# A minibinder on the helical face of an Arc1-like domain

The binder covers a largely helical surface on the nuclear-export cofactor Arc1-like N-terminal domain-containing protein from Pentatominae. Acidic side chains dot this surface, with aliphatic and aromatic patches between them.

Target sequence: MGSIRLRETDEDIADLLSMQWMEYAHIYLINITPPYRSLILTELNEALSFQSYFGGNQITAADKAVFRALRHIMEQLTFQEKEKYLHLSRWCNTMQNELENSRMIQFSRSLLY

Starting binder, 88 residues: SEEELARILEEIYEEAERKIEEVRERYAGAGREFVRQKIRQVIASAMARVFFDSALFAAEHGSPEDVRPIARRYERRFLELLREELRQ

The two are predicted to dock like this:
């Protein structure tokens, strides 16, 4: 509840948040190891629980960067694991359809309903 | 402990402040937008590190619900830092 209006800096904040996700994907997600994988996927799933995309309401460069870094990991998950990460899995399915017109990552029909 | 995580994140914040000072000194003759973009990069990298280190801490100590409020506090501090740095 600050007294400072953020309208003239809203674009700078959106740019910052997008850059944060791009840096996170480039530096941390690409090197994720199995002991930390489930916890990282849980936190990404939580981040998508209140918005459709990492960029907010639409696909941005942030979403593209995260998708590139996560694609291989999502391909390796079992259907049970994909159901555990409901928001992330729905987002990932959307991304593969929009960016690659692809079904390389398999999802159960119950996850999609 | 929550106090230990807060110390880890405070160090990230203080390092970001030092890096911003270095950007302003190193690029003192550069255009305003170039310097502002470098400052955004510093803060973005720090925030990404906060997200990663908080997740690691939660994994090691078993409580993501206790970790998230602390991580959120530092995310807000970085947003405030950006606002302050870009007022110039």
């Amino acid at each position: 509840m600050g007294s400072i209006r953020l309208r003239e800096t809203d674009e700078d904040i959106a740019d910052l948040l997008s850059m944060q996700w791009m840096e996170y994907a480039h530096i941390y997600l690409i090197n994720i190891t199995p002991p930390y994988r489930s916890l990282i996927l849980t936190e990404l799933n939580e981040a998508l629980s209140f918005q459709s995309y990492f960029g907010g309401n639409q696909i941005t460069a942030a979403d593209k960067a995260v998708f590139r870094a996560l694609r291989h990991i999502m391909e390796q998950l079992t259907f049970q694991e994909k159901e555990k990460y409901l928001h992330l899995s729905r987002w990932c399915n959307t991304m593969q359809n929009e960016l690659e017109n692809s079904r390389m990552i398999q999802f159960s029909r119950s996850l999609l309903y | 402990s929550e106090e230990e995580l807060a110390r880890i994140l405070e160090e990230i914040y203080e390092e970001a402040e030092r890096k911003i000072e270095e950007v302003r000194e190193r690029y003192a003759g550069a255009g305003r937008e170039f310097v502002r973009q470098k400052i955004r990069q510093v803060i973005a990298s720090a925030m990404a590190r906060v997200f990663f280190d908080s997740a690691l801490f939660a994994a090691e100590h078993g409580s993501p619900e206790d970790v998230r409020p602390i991580a959120r506090r530092y995310e807000r501090r970085f947003l405030e830092l950006l606002r302050e740095e870009l007022r110039q």

All structures and binding changes here are computational predictions, not experimental observations.

The binder's second helix supplies most of the interface, running from target Asp12 past Leu16, Met19 and Tyr24 to Tyr36 and Leu39. Its third helix lies alongside, against target Asp12, Ile13 and Leu16. Each variant is built on the best design so far, and mutations are carried forward only where stated.

## 1. R49N+L56D+R68K

Binder Leu56 rests on target Tyr36, while Arg49 and Arg68 graze target Tyr28 and Glu46, respectively. In this variant, predicted recognition of the target is far poorer than in the starting design. No reliable pose emerges. Replacing a hydrophobic contact with a carboxylate could be costly, but the three effects cannot be separated.

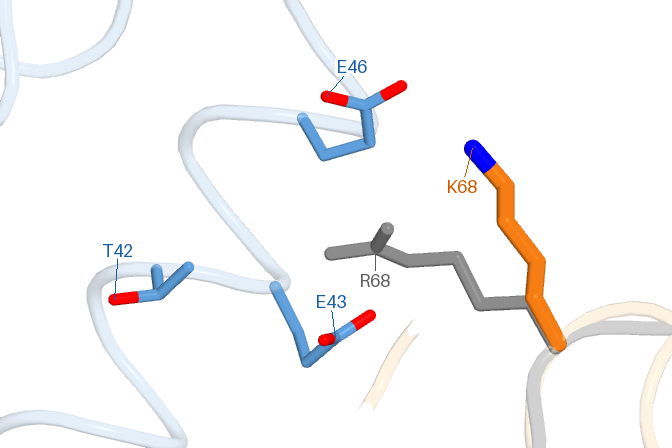
R68K overlaid on the earlier pose, with the old side chain gray, the new one orange, and target Thr42, Glu43 and Glu46 blue. The close-ups each come from a single predicted structure, whose polar contacts are dashed; only those that persist from model to model count as bonds in the text.

## 2. F52L

Binder Phe52, on helix 2, lies against target Tyr24, Tyr28 and Ile40. With leucine there, the binder is predicted to underperform the start by a wide margin. Its placement becomes uncertain, so contacts cannot explain the loss, though branched leucine may fit poorly against the tyrosines.

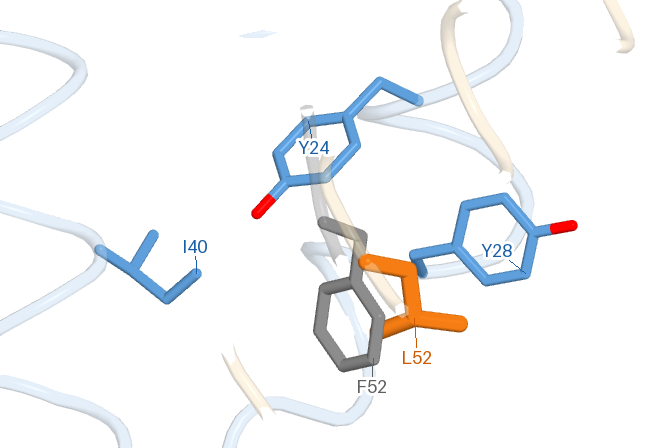
F52L with target Tyr24, Tyr28 and Ile40.

## 3. A44Q+R49V+R83V

Binder Ala44 sits against target Met19, while Arg49 brushes target Tyr28 and Arg83 brushes target Ile13. Together the mutations seem to hurt predicted binding badly, and leave no dependable pose. Glutamine may be too large for alanine's space, although either valine could also contribute.

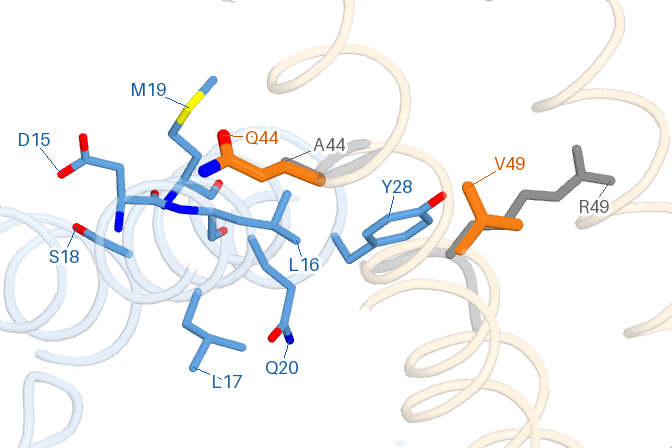
A44Q+R49V overlaid on the earlier pose, near target Leu16, Met19, Gln20 and Tyr28.

## 4. R83Y

Binder Arg83, on helix 3, only just reaches target Ile13. Bearing tyrosine instead, the binder is expected to bind less strongly. The ring settles on target Thr9, which perhaps does not make up for losing a flexible cation near an acidic surface.

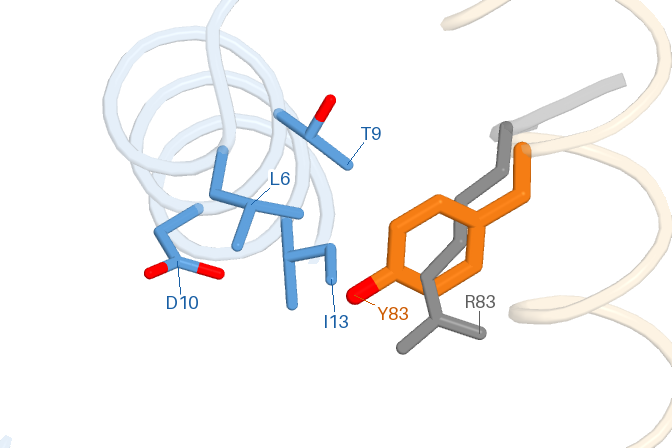
R83Y with target Leu6, Thr9, Asp10 and Ile13.

## 5. R40Y

Binder Arg40, on helix 2, forms a salt bridge with target Asp12 and leans on Met19. Computed binding strength for the tyrosine variant is lower than for the start. Tyrosine touches both target residues and hydrogen-bonds to Asp12, while binder Leu86 gains contact with target Thr9 and a backbone hydrogen bond to Arg5. Despite these additions, a rigid ring apparently suits the site less well than a flexible chain.

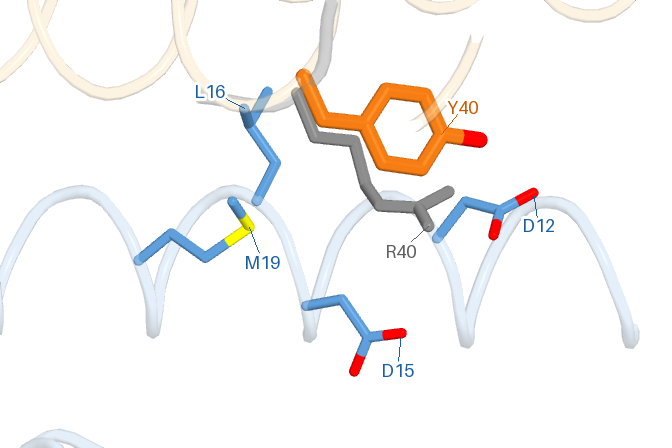
R40Y with target Asp12, Asp15, Leu16 and Met19.

## 6. F51A

Binder Phe51, on helix 2, nestles among target Trp21, Tyr24 and Glu43. In the alanine variant, modelled recognition is poorer than in the start. Only the contact with target Tyr24 survives, suggesting that a methyl group leaves this aromatic site underfilled.

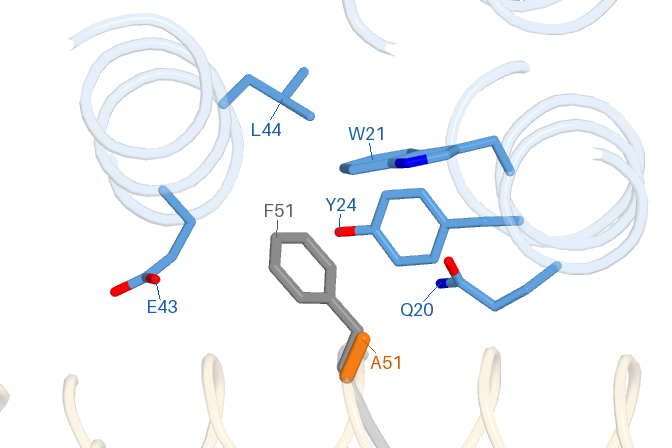
F51A with target Trp21, Tyr24, Glu43 and Leu44.

## 7. M47W+R49D+A58D

Along helix 2, binder Met47 lies on target Leu16 and Gln20, binder Arg49 skims target Tyr28, and binder Ala58 has no steady partner. The variant falls far short of the start in the prediction. Trp47 adds contact with target Leu17 and Asp49 hydrogen-bonds to target Tyr28, but Asp58 lands close to target Glu43. Repulsion between those carboxylates is a plausible cause, though it is not tested alone.

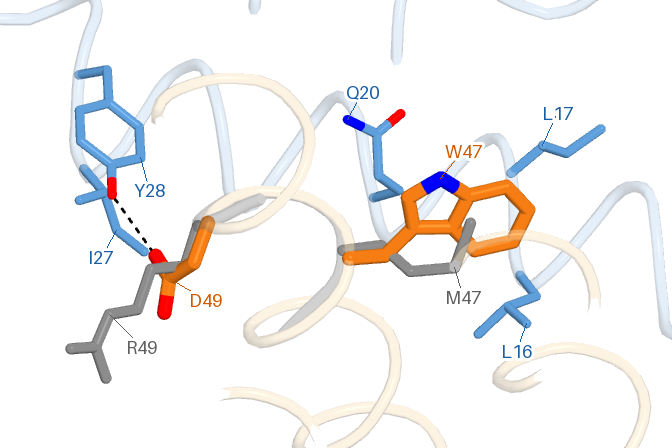
M47W+R49D with target Leu16, Leu17, Gln20 and Tyr28.

## 8. R36Y

Binder Arg36, on helix 2, makes a salt bridge with target Asp12. Changing it to tyrosine seems to matter little for predicted binding. Tyrosine hydrogen-bonds to the same aspartate, and binder Arg40 gains a salt bridge with target Asp15, which together may offset the lost ion pair.

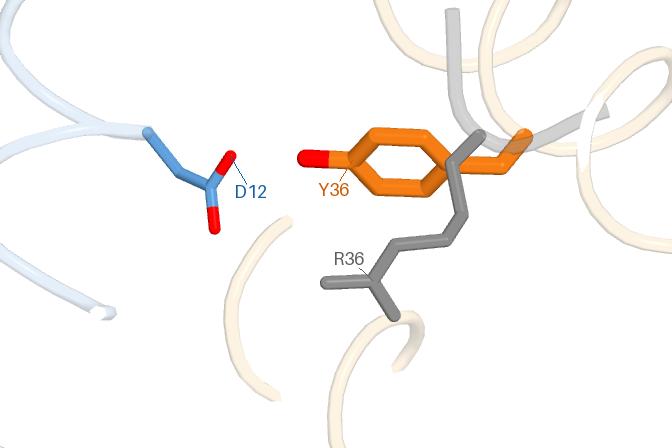
R36Y with target Asp12.

## 9. R83H

Histidine replaces binder Arg83, which lightly touches target Ile13. With this substitution, the binder is predicted to hold the target less strongly. His83 lies on target Thr9, and binder Ala59 picks up target Tyr36. The result echoes tyrosine, hinting that arginine's charge or reach is worth more than its slight contact suggests.

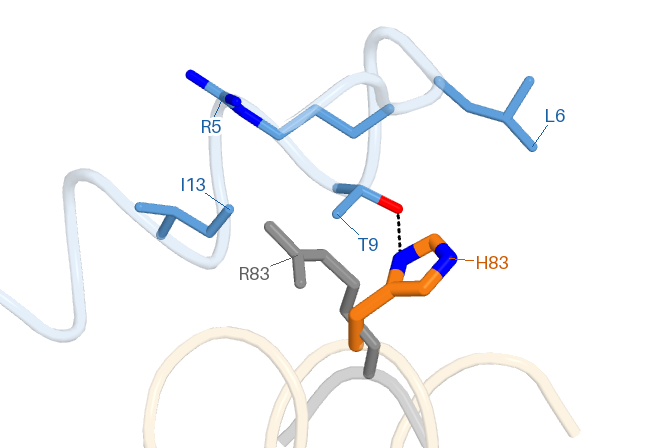
R83H with target Arg5, Leu6, Thr9 and Ile13.

## 10. R40I

Isoleucine replaces binder Arg40, the partner of target Asp12 and Met19. Predicted binding strength seems about level with the start. Ile40 lies against target Asp15, Leu16 and Met19, binder Arg36 gains a salt bridge with target Asp15, and binder Ala44 meets target Gln20. Nonpolar packing and the neighbouring arginine probably compensate for the missing charge.

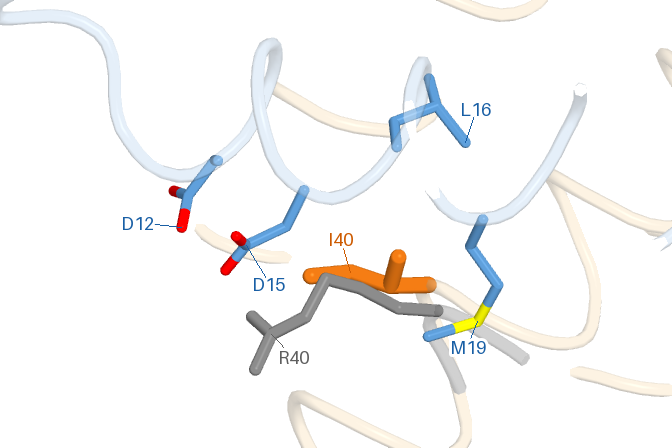
R40I with target Asp12, Asp15, Leu16 and Met19.

## 11. I43Q

Binder Ile43, on helix 2, touches target Leu16. In the glutamine variant, computed recognition roughly equals that of the start. The contact persists, and binder Arg40 now also packs against target Asp12. Glutamine's methylenes presumably offer enough nonpolar surface for the leucine.

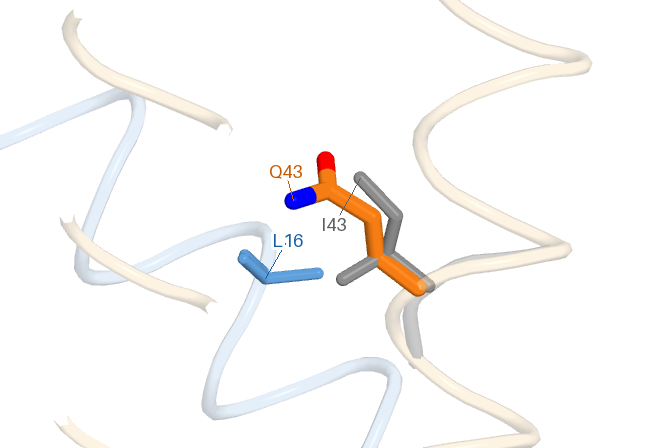
I43Q with target Leu16.

## 12. R40W+A48K+L82I

Binder Arg40 engages target Asp12 and Met19, binder Ala48 faces target Glu23 and Tyr24, and binder Leu82 covers target Asp12 and Leu16. The variant is predicted to underperform the start severely, and cannot be placed with confidence. Crowding by tryptophan or lysine is plausible, but no single mutation can be blamed.

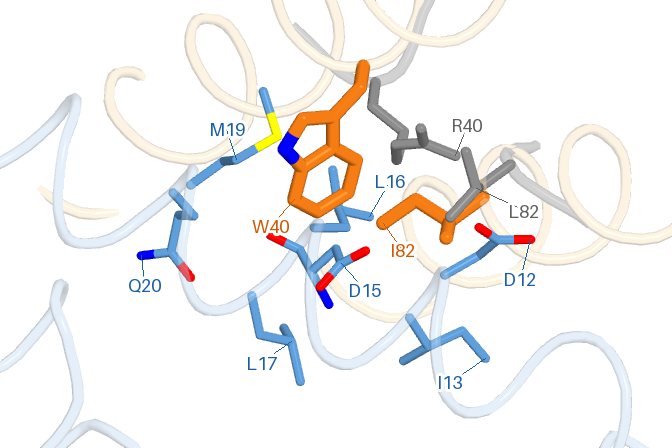
R40W+L82I overlaid on the earlier pose, near target Asp12, Ile13, Leu16 and Met19.

## 13. R40K

Lysine takes the place of binder Arg40 beside target Asp12 and Met19. The mutation seems to help predicted binding, and this becomes the best design so far. Lys40 keeps both contacts and adds a salt bridge with target Asp15, while binder Ser45 comes against target Glu23. Its compact ammonium group may fit between the aspartates better than arginine's broad guanidinium.

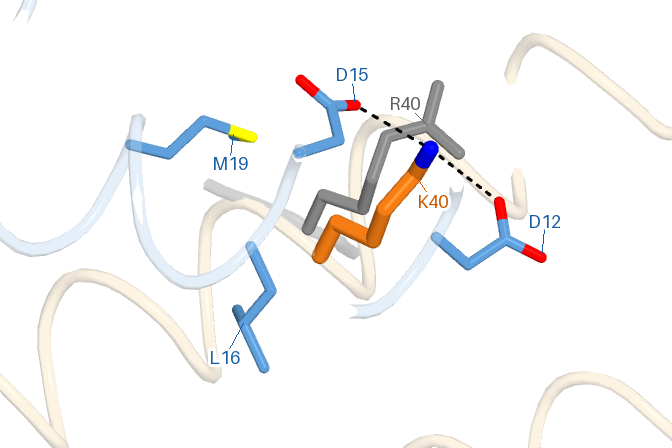
R40K with target Asp12, Asp15, Leu16 and Met19.

## 14. I43Y

In the R40K design, binder Ile43 still rests on target Leu16. Bearing tyrosine here, the binder is expected to bind far less strongly. Tyr43 keeps that contact, but binder Leu82 loses target Asp12. Since glutamine is tolerated, bulk is a likelier problem than polarity, with the ring perhaps displacing helix 3.

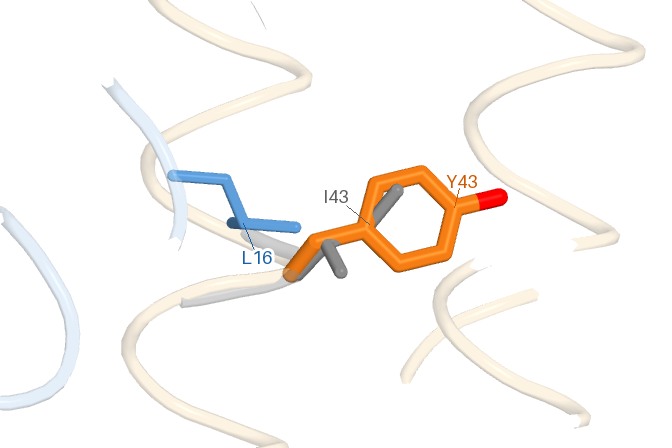
I43Y with target Leu16.

## 15. A55I

Binder Ala55, on helix 2, makes only glancing contact with target Leu39, Ile40 and Glu43 in the R40K design. Modelled binding strength with isoleucine is about level with that design, so the mutation is not kept. Ile55 packs against those residues and binder Pro64 reaches target Leu39. However, binder Ala59 leaves target Leu39 and binder Leu79 leaves target Ile13, so gains and losses may cancel.

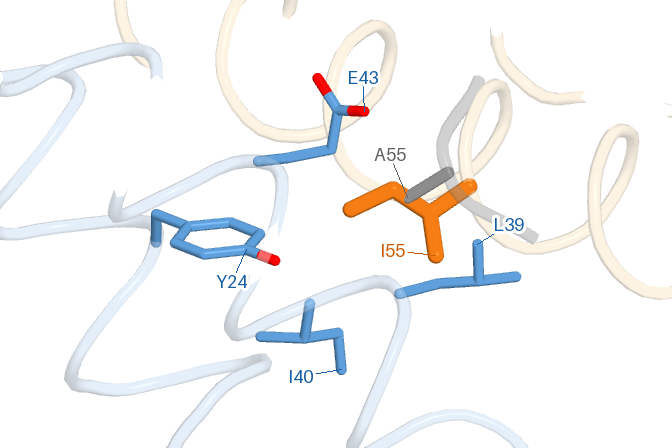
A55I with target Tyr24, Leu39, Ile40 and Glu43.

## 16. E14R+F52N+A71G

Binder Phe52 now lies against target Tyr24 and Tyr28, while binder Glu14 on helix 1 and Ala71 on helix 3 have no steady target contact. In this variant, predicted recognition improves over the best design so far, and all three mutations are carried forward. Asn52 still meets both tyrosines, Arg14 and Gly71 find no steady partner, and binder Ala55 settles onto target Glu43.

These contacts do not clearly explain the gain. Asparagine's flat amide might fit where leucine does not, or Arg14 might improve overall charge complementarity, but neither idea is tested separately.

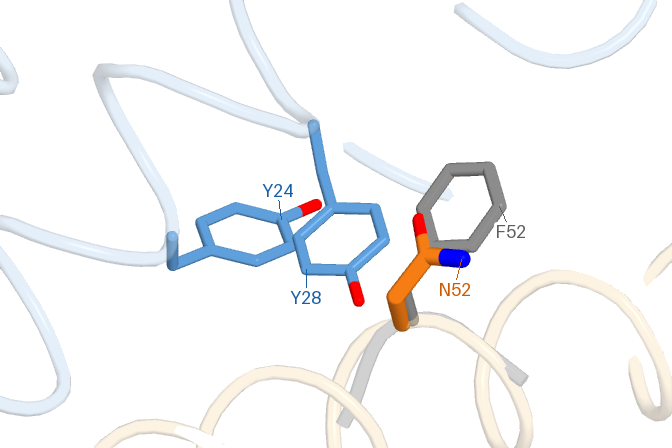
F52N with target Tyr24 and Tyr28.

## 17. A48L

Binder Ala48, on helix 2, is tucked against target Glu23, Tyr24 and Tyr28. With leucine, the binder is predicted to fall far below the best design so far. Leucine touches the same residues and gains no new partner, which suggests that a methyl group already fills the available space.

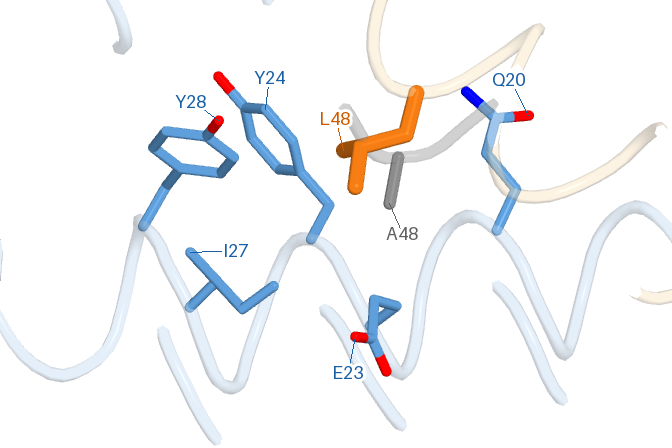
A48L with target Gln20, Glu23, Tyr24 and Tyr28.

## 18. F51Q

Binder Phe51 now contacts target Trp21, Tyr24, Glu43 and Leu44. Glutamine here seems to hurt predicted binding. It hydrogen-bonds to target Gln20 and keeps the aromatic partners, but gives up Glu43 and Leu44. Binder Ala48, Ala55 and Arg68 also lose their packing against target Tyr28, Glu43 and Glu46, respectively. As with alanine, the site appears to miss a large hydrophobic ring.

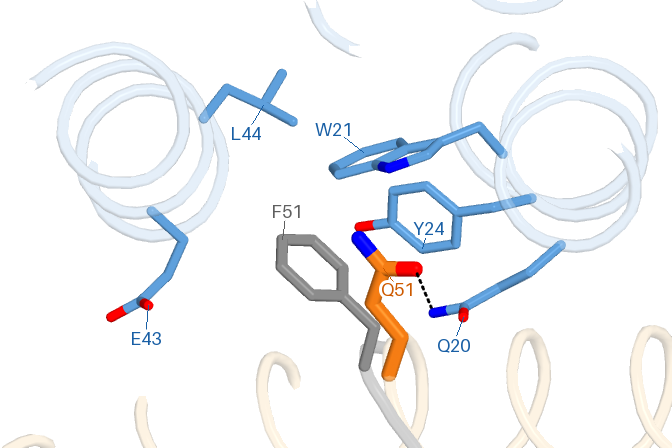
F51Q with target Gln20, Trp21, Tyr24, Glu43 and Leu44.

## 19. A55I

Isoleucine again replaces binder Ala55, which rests on target Glu43 in the design carrying Asn52. Computed binding strength is higher than for the best design so far, and the mutation is kept. Ile55 spans target Leu39, Ile40 and Glu43. Binder Pro64 takes over from Ala59 at target Leu39, and binder Ala48 loses target Tyr28.

This time binder Leu79 stays on target Ile13. The smaller residue at binder position 52, one helical turn away, may leave isoleucine more room, although positions 14 and 71 also differ from the earlier attempt.

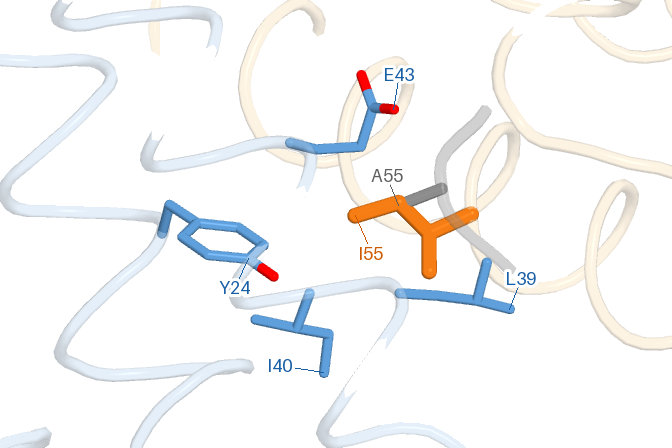
A55I with target Tyr24, Leu39, Ile40 and Glu43.

## The resulting design

The best design overall carries E14R+R40K+F52N+A55I+A71G. It is predicted to bind far better than the start, and its interface is modelled with confidence.

Final sequence: SEEELARILEEIYREAERKIEEVRERYAGAGREFVRQKIKQVIASAMARVFNDSILFAAEHGSPEDVRPIGRRYERRFLELLREELRQ

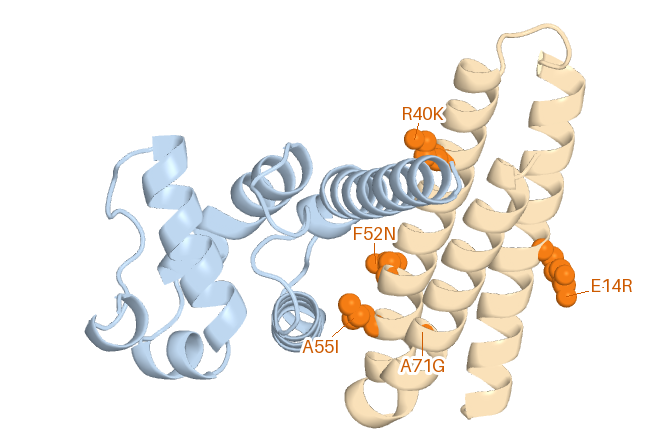
The whole final complex, with the target pale blue, the binder pale orange, and side chains that differ from the start as orange spheres.

## What this target wants from a binder

At target Asp12 and Asp15, the predictions favor lysine at binder position 40, where it pairs with both carboxylates and lies along target Met19. Nearby, binder position 36 accepts arginine or a hydrogen-bonding tyrosine, and position 43 accepts isoleucine or glutamine against target Leu16. On helix 3, binder Leu79, Leu82 and Leu86 cover the same region, and arginine is preferred at 83.

Around target Trp21 and Tyr24, the predictions favor a small alanine at binder position 48 beside a large phenylalanine at 51. Asparagine serves at 52, at least alongside Arg14 and Gly71. In that setting, isoleucine at 55 adds useful packing on target Leu39 and Ile40, so a neutral mutation can be worth retrying once its surroundings change.

The predictions disfavor tyrosine at binder positions 40 and 43, extra bulk at 48, loss of the ring at 51, leucine at 52 and rings at 83. More tentatively, since the evidence comes from combined mutations, they disfavor enlarging Ala44 or adding aspartates along helix 2. Throughout, matching size and charge to the site appears to count for more than simply adding contacts.